# Substitutions in an antibody Fv against a FecR domain-containing protein

The target is a FecR domain-containing protein from Sphingosinicellaceae.

Target sequence: MASGPGLAGIATVKRVTGSAAIERNKKPLPVVAGTKLETGDLLSTGKDGRISVTFIDDSRFSVGPGSRIRLTRFDFDDATHKGTSNTQVEKGALAVVSGQIAHENPKGMTVQTPTSVLGVRGTRFVVTVK

Starting Fv, with heavy (HC) and light (LC) chains each numbered sequentially: VH: EVQLVQSGAEVKKPGSSVKVSCKASGYTFTKYAMHWVRQAPGQGLEWIGYIVPYNGDTKYAQKFQGRVTLTSDKSTSTAYMELSSLRSEDTAVYYCARHLDRLTGKTVWGQGTTVTVSS VL: DIQMTQSPSSLSASVGDRVTITCRASEHIYDFLSWYQQKPGKVPKLLIYNADDLQEGVPSRFSGSGSGTDFTLTISSLQPEDVATYYCQHREGRIFTFGQGTRLEIK

Computed backbone of the complex, before any changes:
Amino acid sequence: MASGPGLAGIATVKRVTGSAAIERNKKPLPVVAGTKLETGDLLSTGKDGRISVTFIDDSRFSVGPGSRIRLTRFDFDDATHKGTSNTQVEKGALAVVSGQIAHENPKGMTVQTPTSVLGVRGTRFVVTVK
Amino acid sequence: EVQLVQSGAEVKKPGSSVKVSCKASGYTFTKYAMHWVRQAPGQGLEWIGYIVPYNGDTKYAQKFQGRVTLTSDKSTSTAYMELSSLRSEDTAVYYCARHLDRLTGKTVWGQGTTVTVSS
Amino acid sequence: DIQMTQSPSSLSASVGDRVTITCRASEHIYDFLSWYQQKPGKVPKLLIYNADDLQEGVPSRFSGSGSGTDFTLTISSLQPEDVATYYCQHREGRIFTFGQGTRLEIK
Repeated sequence: MASGPGLAGIATVKRVTGSAAIERNKKPLPVVAGTKLETGDLLSTGKDGRISVTFIDDSRFSVGPGSRIRLTRFDFDDATHKGTSNTQVEKGALAVVSGQIAHENPKGMTVQTPTSVLGVRGTRFVVTVK
Repeated sequence: EVQLVQSGAEVKKPGSSVKVSCKASGYTFTKYAMHWVRQAPGQGLEWIGYIVPYNGDTKYAQKFQGRVTLTSDKSTSTAYMELSSLRSEDTAVYYCARHLDRLTGKTVWGQGTTVTVSS
Repeated sequence: DIQMTQSPSSLSASVGDRVTITCRASEHIYDFLSWYQQKPGKVPKLLIYNADDLQEGVPSRFSGSGSGTDFTLTISSLQPEDVATYYCQHREGRIFTFGQGTRLEIK
């Protein structure tokens, strides 16, 4: 029986190398290519870890070593390409390739750090938090 | 089961118009854009354009600007493609195709409608 | 507009051979590329999306690779049922561009 409303998947893990963890509601998820991500998921990487993610709006995340990233909000309407995306970078590095949310409305995509809220900075940008 | 069922084959004279229908079932019609693609005999696939049934938005490939009109009827879950000023090189199979689900990659194609333009 | 160019235009190979088909984009398209298979008299069938994501139900002998401008579809061990024309397709949001196709036959 297919899932109904609250289609949970917002992204898919594309690659994982090195040490990494994914948590949902404080429980671990498989850390492999193909894992479906949902709003609220926490991505963590060790000193040698990396995670690549593709979102349903075609945006791409590359999570660098030593990182802690939370997918705090993601809404996307494939029919209109309207949506919002907010990501919390608690530490480490995140490389972003913008997708259809940002193309439709640059203000729809934000990245949050402990000290600032960043909007889209072109089609490709990097956020670093020590 | 998700299905796209297209109207039957058409034979047309140069200079006339054709309107092909595509009836959708098994999914929420307004959730996905509908694409139109054609294939001339022995040739490759050629994108014509899309319509978003939710709000009627359309986009056409440059080659078809001015000759194609895409419409849809939400009450019957049916998309339409009208191509005017037909020429012999418009002889092709015309497909409707639902935009893929971006999470699962699933897509659906209609069975195709053969349009033959001959004098 | 972005152009997609496939190589070769056609090829023949034996059952069991490794087959490689390439697709080149006229500008950088990241990994926004799909591969379709079309058997004679049939509608196109999606094999691979986002360059290397295998569609559900597609045999594992099919794989995709590449990013940027150069992409490859590989069939690791050709089977008789793989006779078809293969198309690459770029998508930019809802805008599609198809390659011209590669016809694959059995020797």

All structures and effects described here are model predictions, and none has been checked by experiment.

## 1. HC D57V

HC D57V, in CDR-H2, is predicted to improve binding and becomes the working design. The starting Fv cannot be placed reliably on the target, whereas this variant can. Valine makes no lasting target contact, so contacts do not explain the gain, though shedding a negative charge may help.

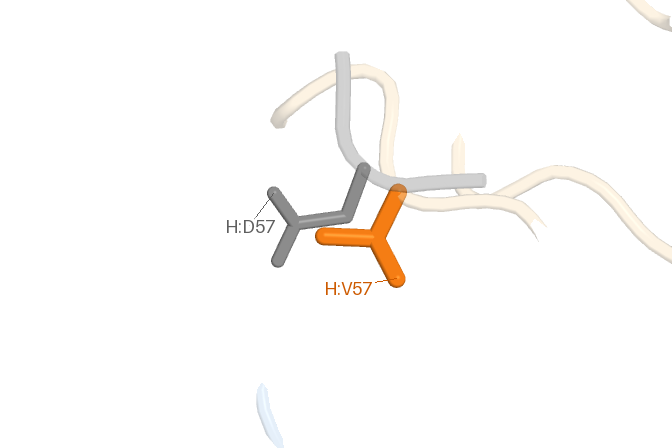
HC D57V, with the old side chain gray and the new one orange; target residues, blue in close-ups, are too distant to appear here. Throughout, dashed lines are the polar contacts of just the one model drawn; a bond that most other predictions lack is treated as absent in the text.

## 2. HC R102Y, LC D53N, LC R91K

Combining HC R102Y with LC D53N and R91K is predicted to be very damaging. In the working design, HC R102 forms salt bridges with target D58 and D78, LC R91 with target D58, and LC D53 with target K14. The variant has no dependable pose. Neutralizing two of these residues is a plausible cause, but their effects cannot be separated.

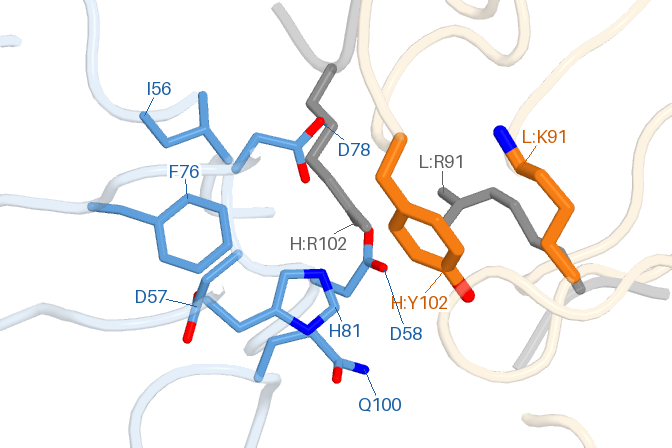
HC R102Y and LC R91K, overlaid on the earlier pose near target I56, D58 and D78.

## 3. LC Y30M, F32Y, R94N

With LC Y30M, F32Y and R94N, the modelled interaction gets much weaker. Beforehand, LC Y30 lies against target V97 and R124, LC F32 rests on target D58 and R60, and LC R94 hydrogen-bonds to target H81 and the backbone of D78 and A79. Asparagine may be too short to reach that loop, although the variant gives no reliable structure to check.

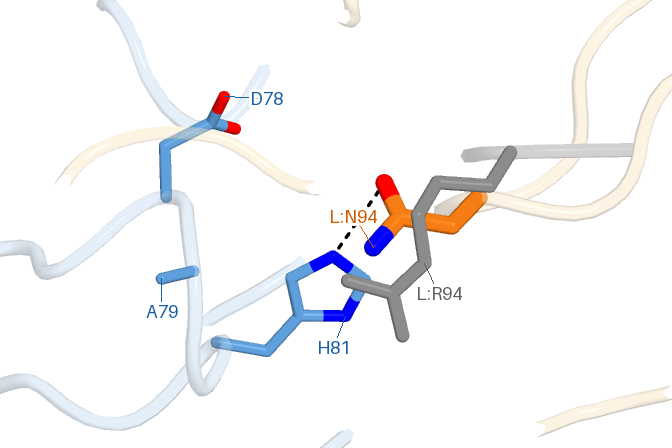
LC R94N beside target D78, A79 and H81.

## 4. LC Y30R, N50Q, G93R

The variant carrying LC Y30R, N50Q and G93R is inferior by the score, and its placement is uncertain. It removes the ring covering target V97, alters a residue that makes a backbone hydrogen bond with target K14, and enlarges a glycine grazing target D58 and Q100. Repulsion between LC R30 and target R124 could contribute, as could crowding.

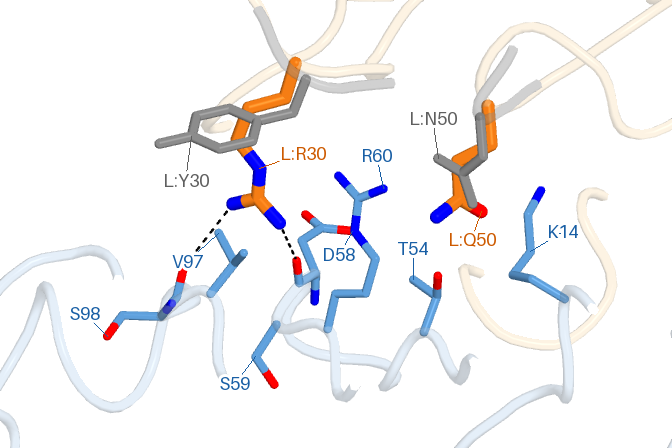
LC Y30R and N50Q among target K14, R60 and V97.

## 5. HC L100F, LC D53E, LC R91Q

Together, HC L100F, LC D53E and LC R91Q are predicted to impair binding severely, and no convincing pose remains. Glutamine cannot reproduce the salt bridge from LC R91 to target D58, whereas glutamate keeps the charge facing target K14. HC L100 only brushes target D78, but a bulkier ring there might also interfere.

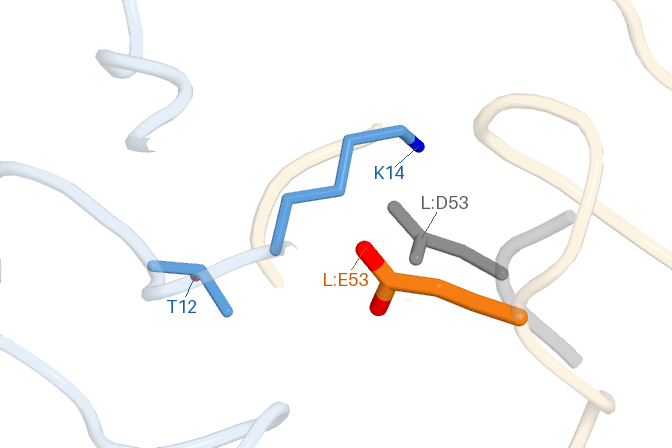
LC D53E, superimposed on the earlier pose beside target T12 and K14.

## 6. HC A33S, LC F32Y, LC R91K

HC A33S with LC F32Y and R91K is far inferior by the score and cannot be positioned with confidence. HC A33 has no stable target contact, while both original LC residues meet target D58. That patch may be sensitive even to conservative substitutions.

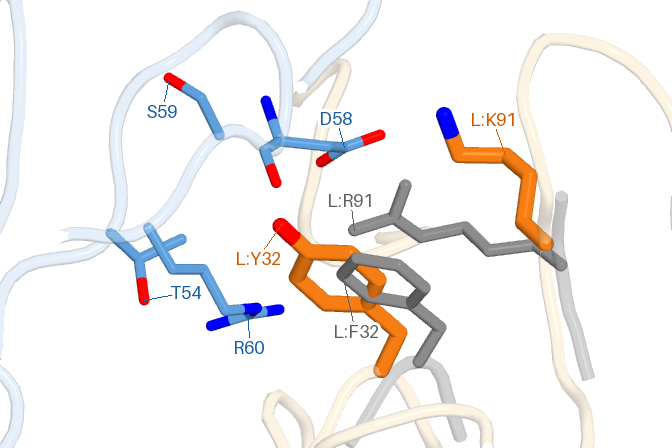
LC F32Y and R91K, overlaid on the earlier pose near target D58 and R60.

## 7. LC D53E

On its own, LC D53E is predicted to be tolerated, with essentially no change, and is not carried forward. The longer CDR-L2 acid keeps the salt bridge to target K14, while HC Y54 loses its packing against target A79. This suggests that the other substitutions drove the loss in variant 5.

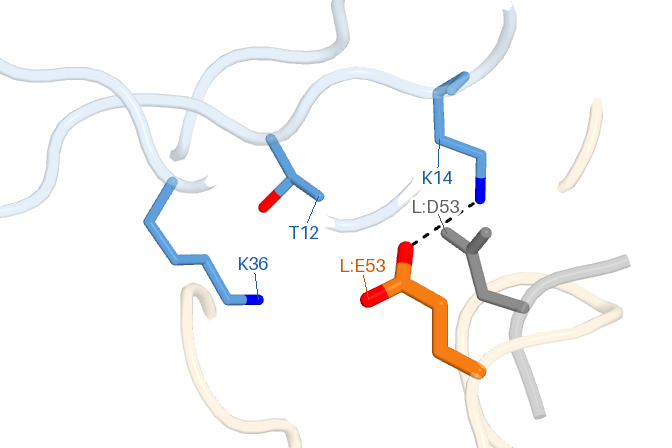
LC D53E with target T12, K14 and K36.

## 8. HC A33S, L100K, R102Q

The modelled interaction weakens sharply with HC A33S, L100K and R102Q, leaving no trustworthy pose. In CDR-H3, glutamine lacks the charge that pairs HC R102 with target D58 and D78. A lysine at HC 100, near target D78, apparently does not compensate and may do harm itself.

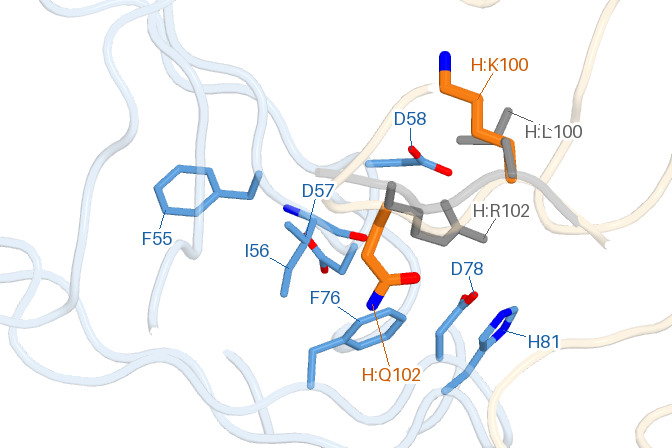
HC R102Q and L100K, placed on the earlier pose near target I56, D58 and D78.

## 9. HC L100V, LC F32R, LC D53E

HC L100V, LC F32R and LC D53E are jointly predicted to be advantageous, and all enter the working design. Where LC F32 lay against target D58 and R60, arginine hydrogen-bonds to the D58 backbone. LC E53 now pairs with both target K14 and K36, while HC V100 still only skims target D78.

Elsewhere, HC R102 gains a hydrogen bond to the target I56 backbone and LC Y30 settles against target R60. HC Y54 leaves target A79, and LC R94 loses its bond to the target D78 backbone. The new polar contacts plausibly outweigh these losses, but no single substitution can take the credit.

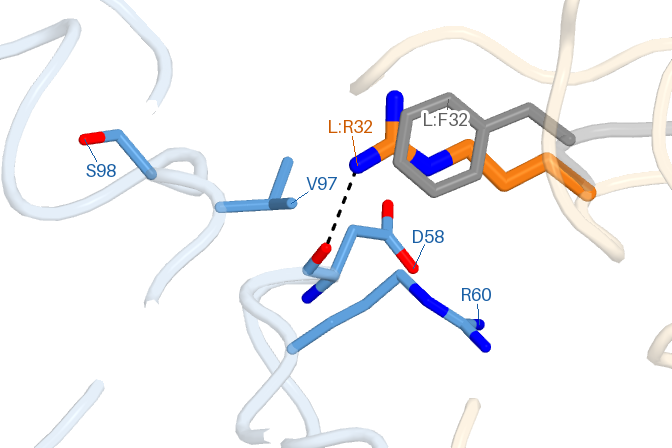
LC F32R near target D58, R60, V97 and S98.

## 10. HC G105R, LC L33F

Adding HC G105R and LC L33F makes the modelled interaction stronger, and both join the working design. Glycine made no persistent contact, but the new CDR-H3 arginine forms a salt bridge with target D58 and a hydrogen bond to the target I56 backbone. HC R102 gives up those same interactions and its salt bridge to target D78, bonding instead to the target F76 backbone. HC K31 gains a main-chain hydrogen bond with target A79.

LC 33 makes no steady target contact before or after. The arginine is therefore the likelier contributor, although phenylalanine could help by shaping CDR-L1.

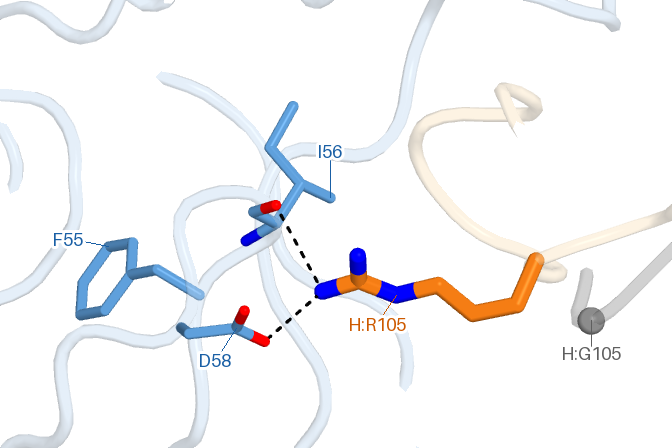
HC G105R beside target F55, I56 and D58.

## 11. LC D31H

LC D31H alone is predicted to be highly damaging. This CDR-L1 aspartate forms salt bridges with target K14 and R60 and a hydrogen bond with T54, all on strands. With histidine the pose shifts, and the new residue lies against target S59, R60 and V97 and bonds to the D58 backbone. LC Y30, R32 and N50 lose interactions with target R60, D58 and K14, respectively. The carboxylate thus appears to hold the LC in register.

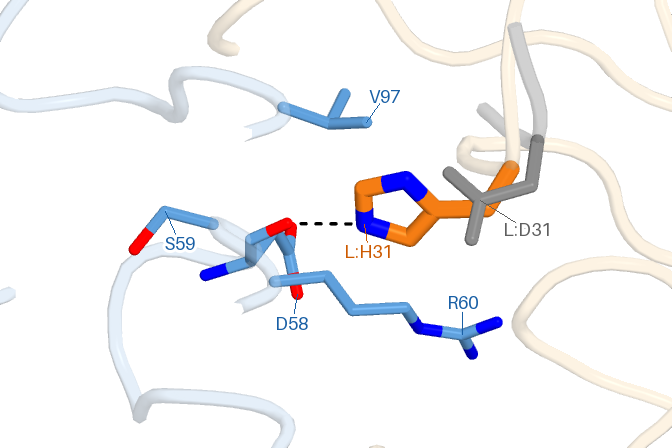
LC D31H, with the old binder laid onto the new pose, near target D58, S59, R60 and V97.

## 12. HC L103V, LC R32Y, LC G93K

Predicted binding is badly impaired by HC L103V with LC R32Y and G93K, and no reliable pose emerges. HC L103 nestles against target G9, K36 and I56, which the shorter valine may not reach. Tyrosine replaces the arginine bonded to the target D58 backbone, and lysine adds bulk near target H81 and Q100. Any of these could matter.

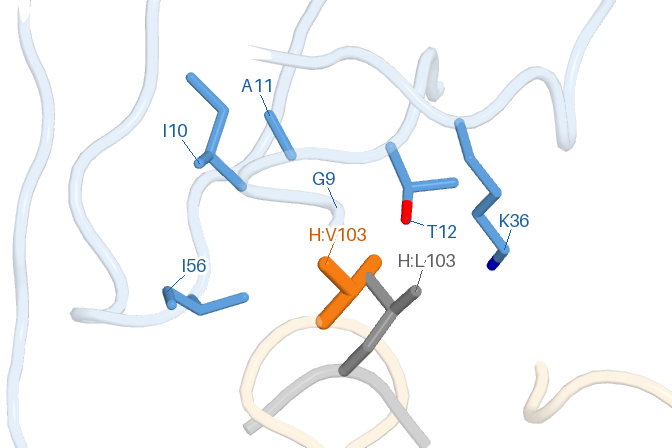
HC L103V among target G9, K36 and I56.

## 13. LC R32Y, F96L

By the score, LC R32Y with F96L is greatly inferior, and its placement is unresolved. LC F96 has no sustained target contact, so suspicion falls on losing the hold of LC R32 on target D58. Tyrosine at LC 32 also features in variants 3, 6 and 12, but never alone, and LC F96 could matter for loop support.

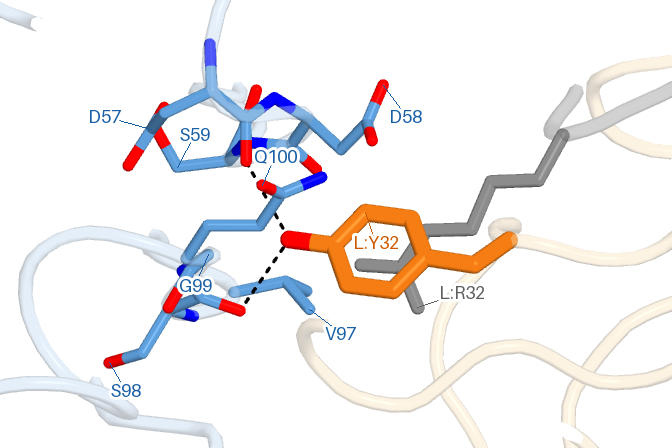
LC R32Y near target D58, V97 and Q100.

## 14. HC N55K, LC R91K

HC N55K with LC R91K gives a weaker modelled interaction and is not kept. HC 55 loses a glancing contact with target T80, and LC 91 loses its salt bridge with target D58. LC R32 also ends up near the like-charged target R60. Since lysine preserves the charge at LC 91, arginine's reach and geometry probably matter there.

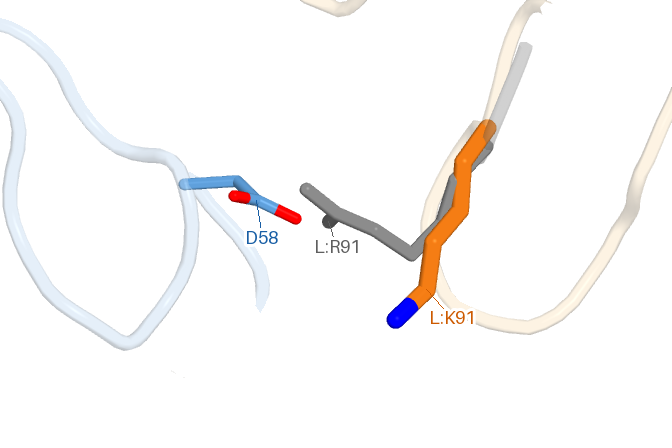
LC R91K beside target D58.

## What the target wants from a binder

The best design carries HC D57V, L100V and G105R with LC F32R, L33F and D53E. It is far superior to the start by the score, and its interface is predicted with moderate confidence.

Final sequence: VH: EVQLVQSGAEVKKPGSSVKVSCKASGYTFTKYAMHWVRQAPGQGLEWIGYIVPYNGVTKYAQKFQGRVTLTSDKSTSTAYMELSSLRSEDTAVYYCARHVDRLTRKTVWGQGTTVTVSS VL: DIQMTQSPSSLSASVGDRVTITCRASEHIYDRFSWYQQKPGKVPKLLIYNADELQEGVPSRFSGSGSGTDFTLTISSLQPEDVATYYCQHREGRIFTFGQGTRLEIK

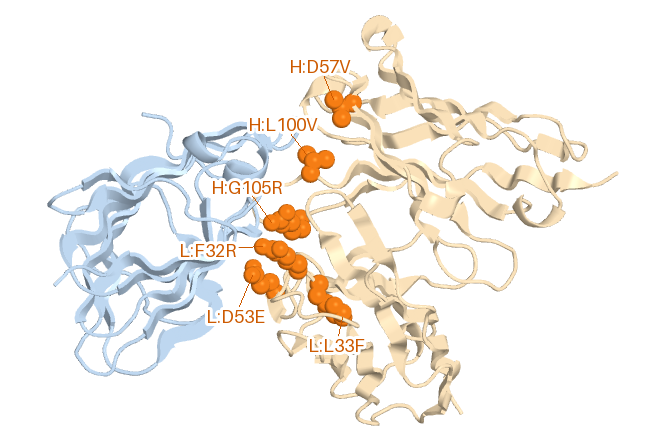
The final complex, with the target pale blue, the binder pale orange and side chains that differ from the start as orange spheres.

The predictions favor acids facing the target's basic strand residues: LC D31 for K14 and R60, LC D52 for K14, and LC E53 for K14 and K36. LC D31 has the clearest support from a single substitution. Around target D58 they favor arginines, with HC R105 and LC R91 pairing with its carboxylate and LC R32 bonding to its backbone.

Large side chains supply the packing: LC Y30 against target R60 and V97, and HC R102 and L103 around target I56. HC K31, V52 and Y54, together with LC R94, hold the target's D78–T80 loop. Away from direct contact, valine is favored over aspartate at HC 57.

The predictions argue against histidine at LC 31. On the weaker evidence of combined substitutions, they also disfavor replacing LC Y30, LC R91 or HC R102, putting tyrosine at LC 32, or placing a long basic side chain at LC 93.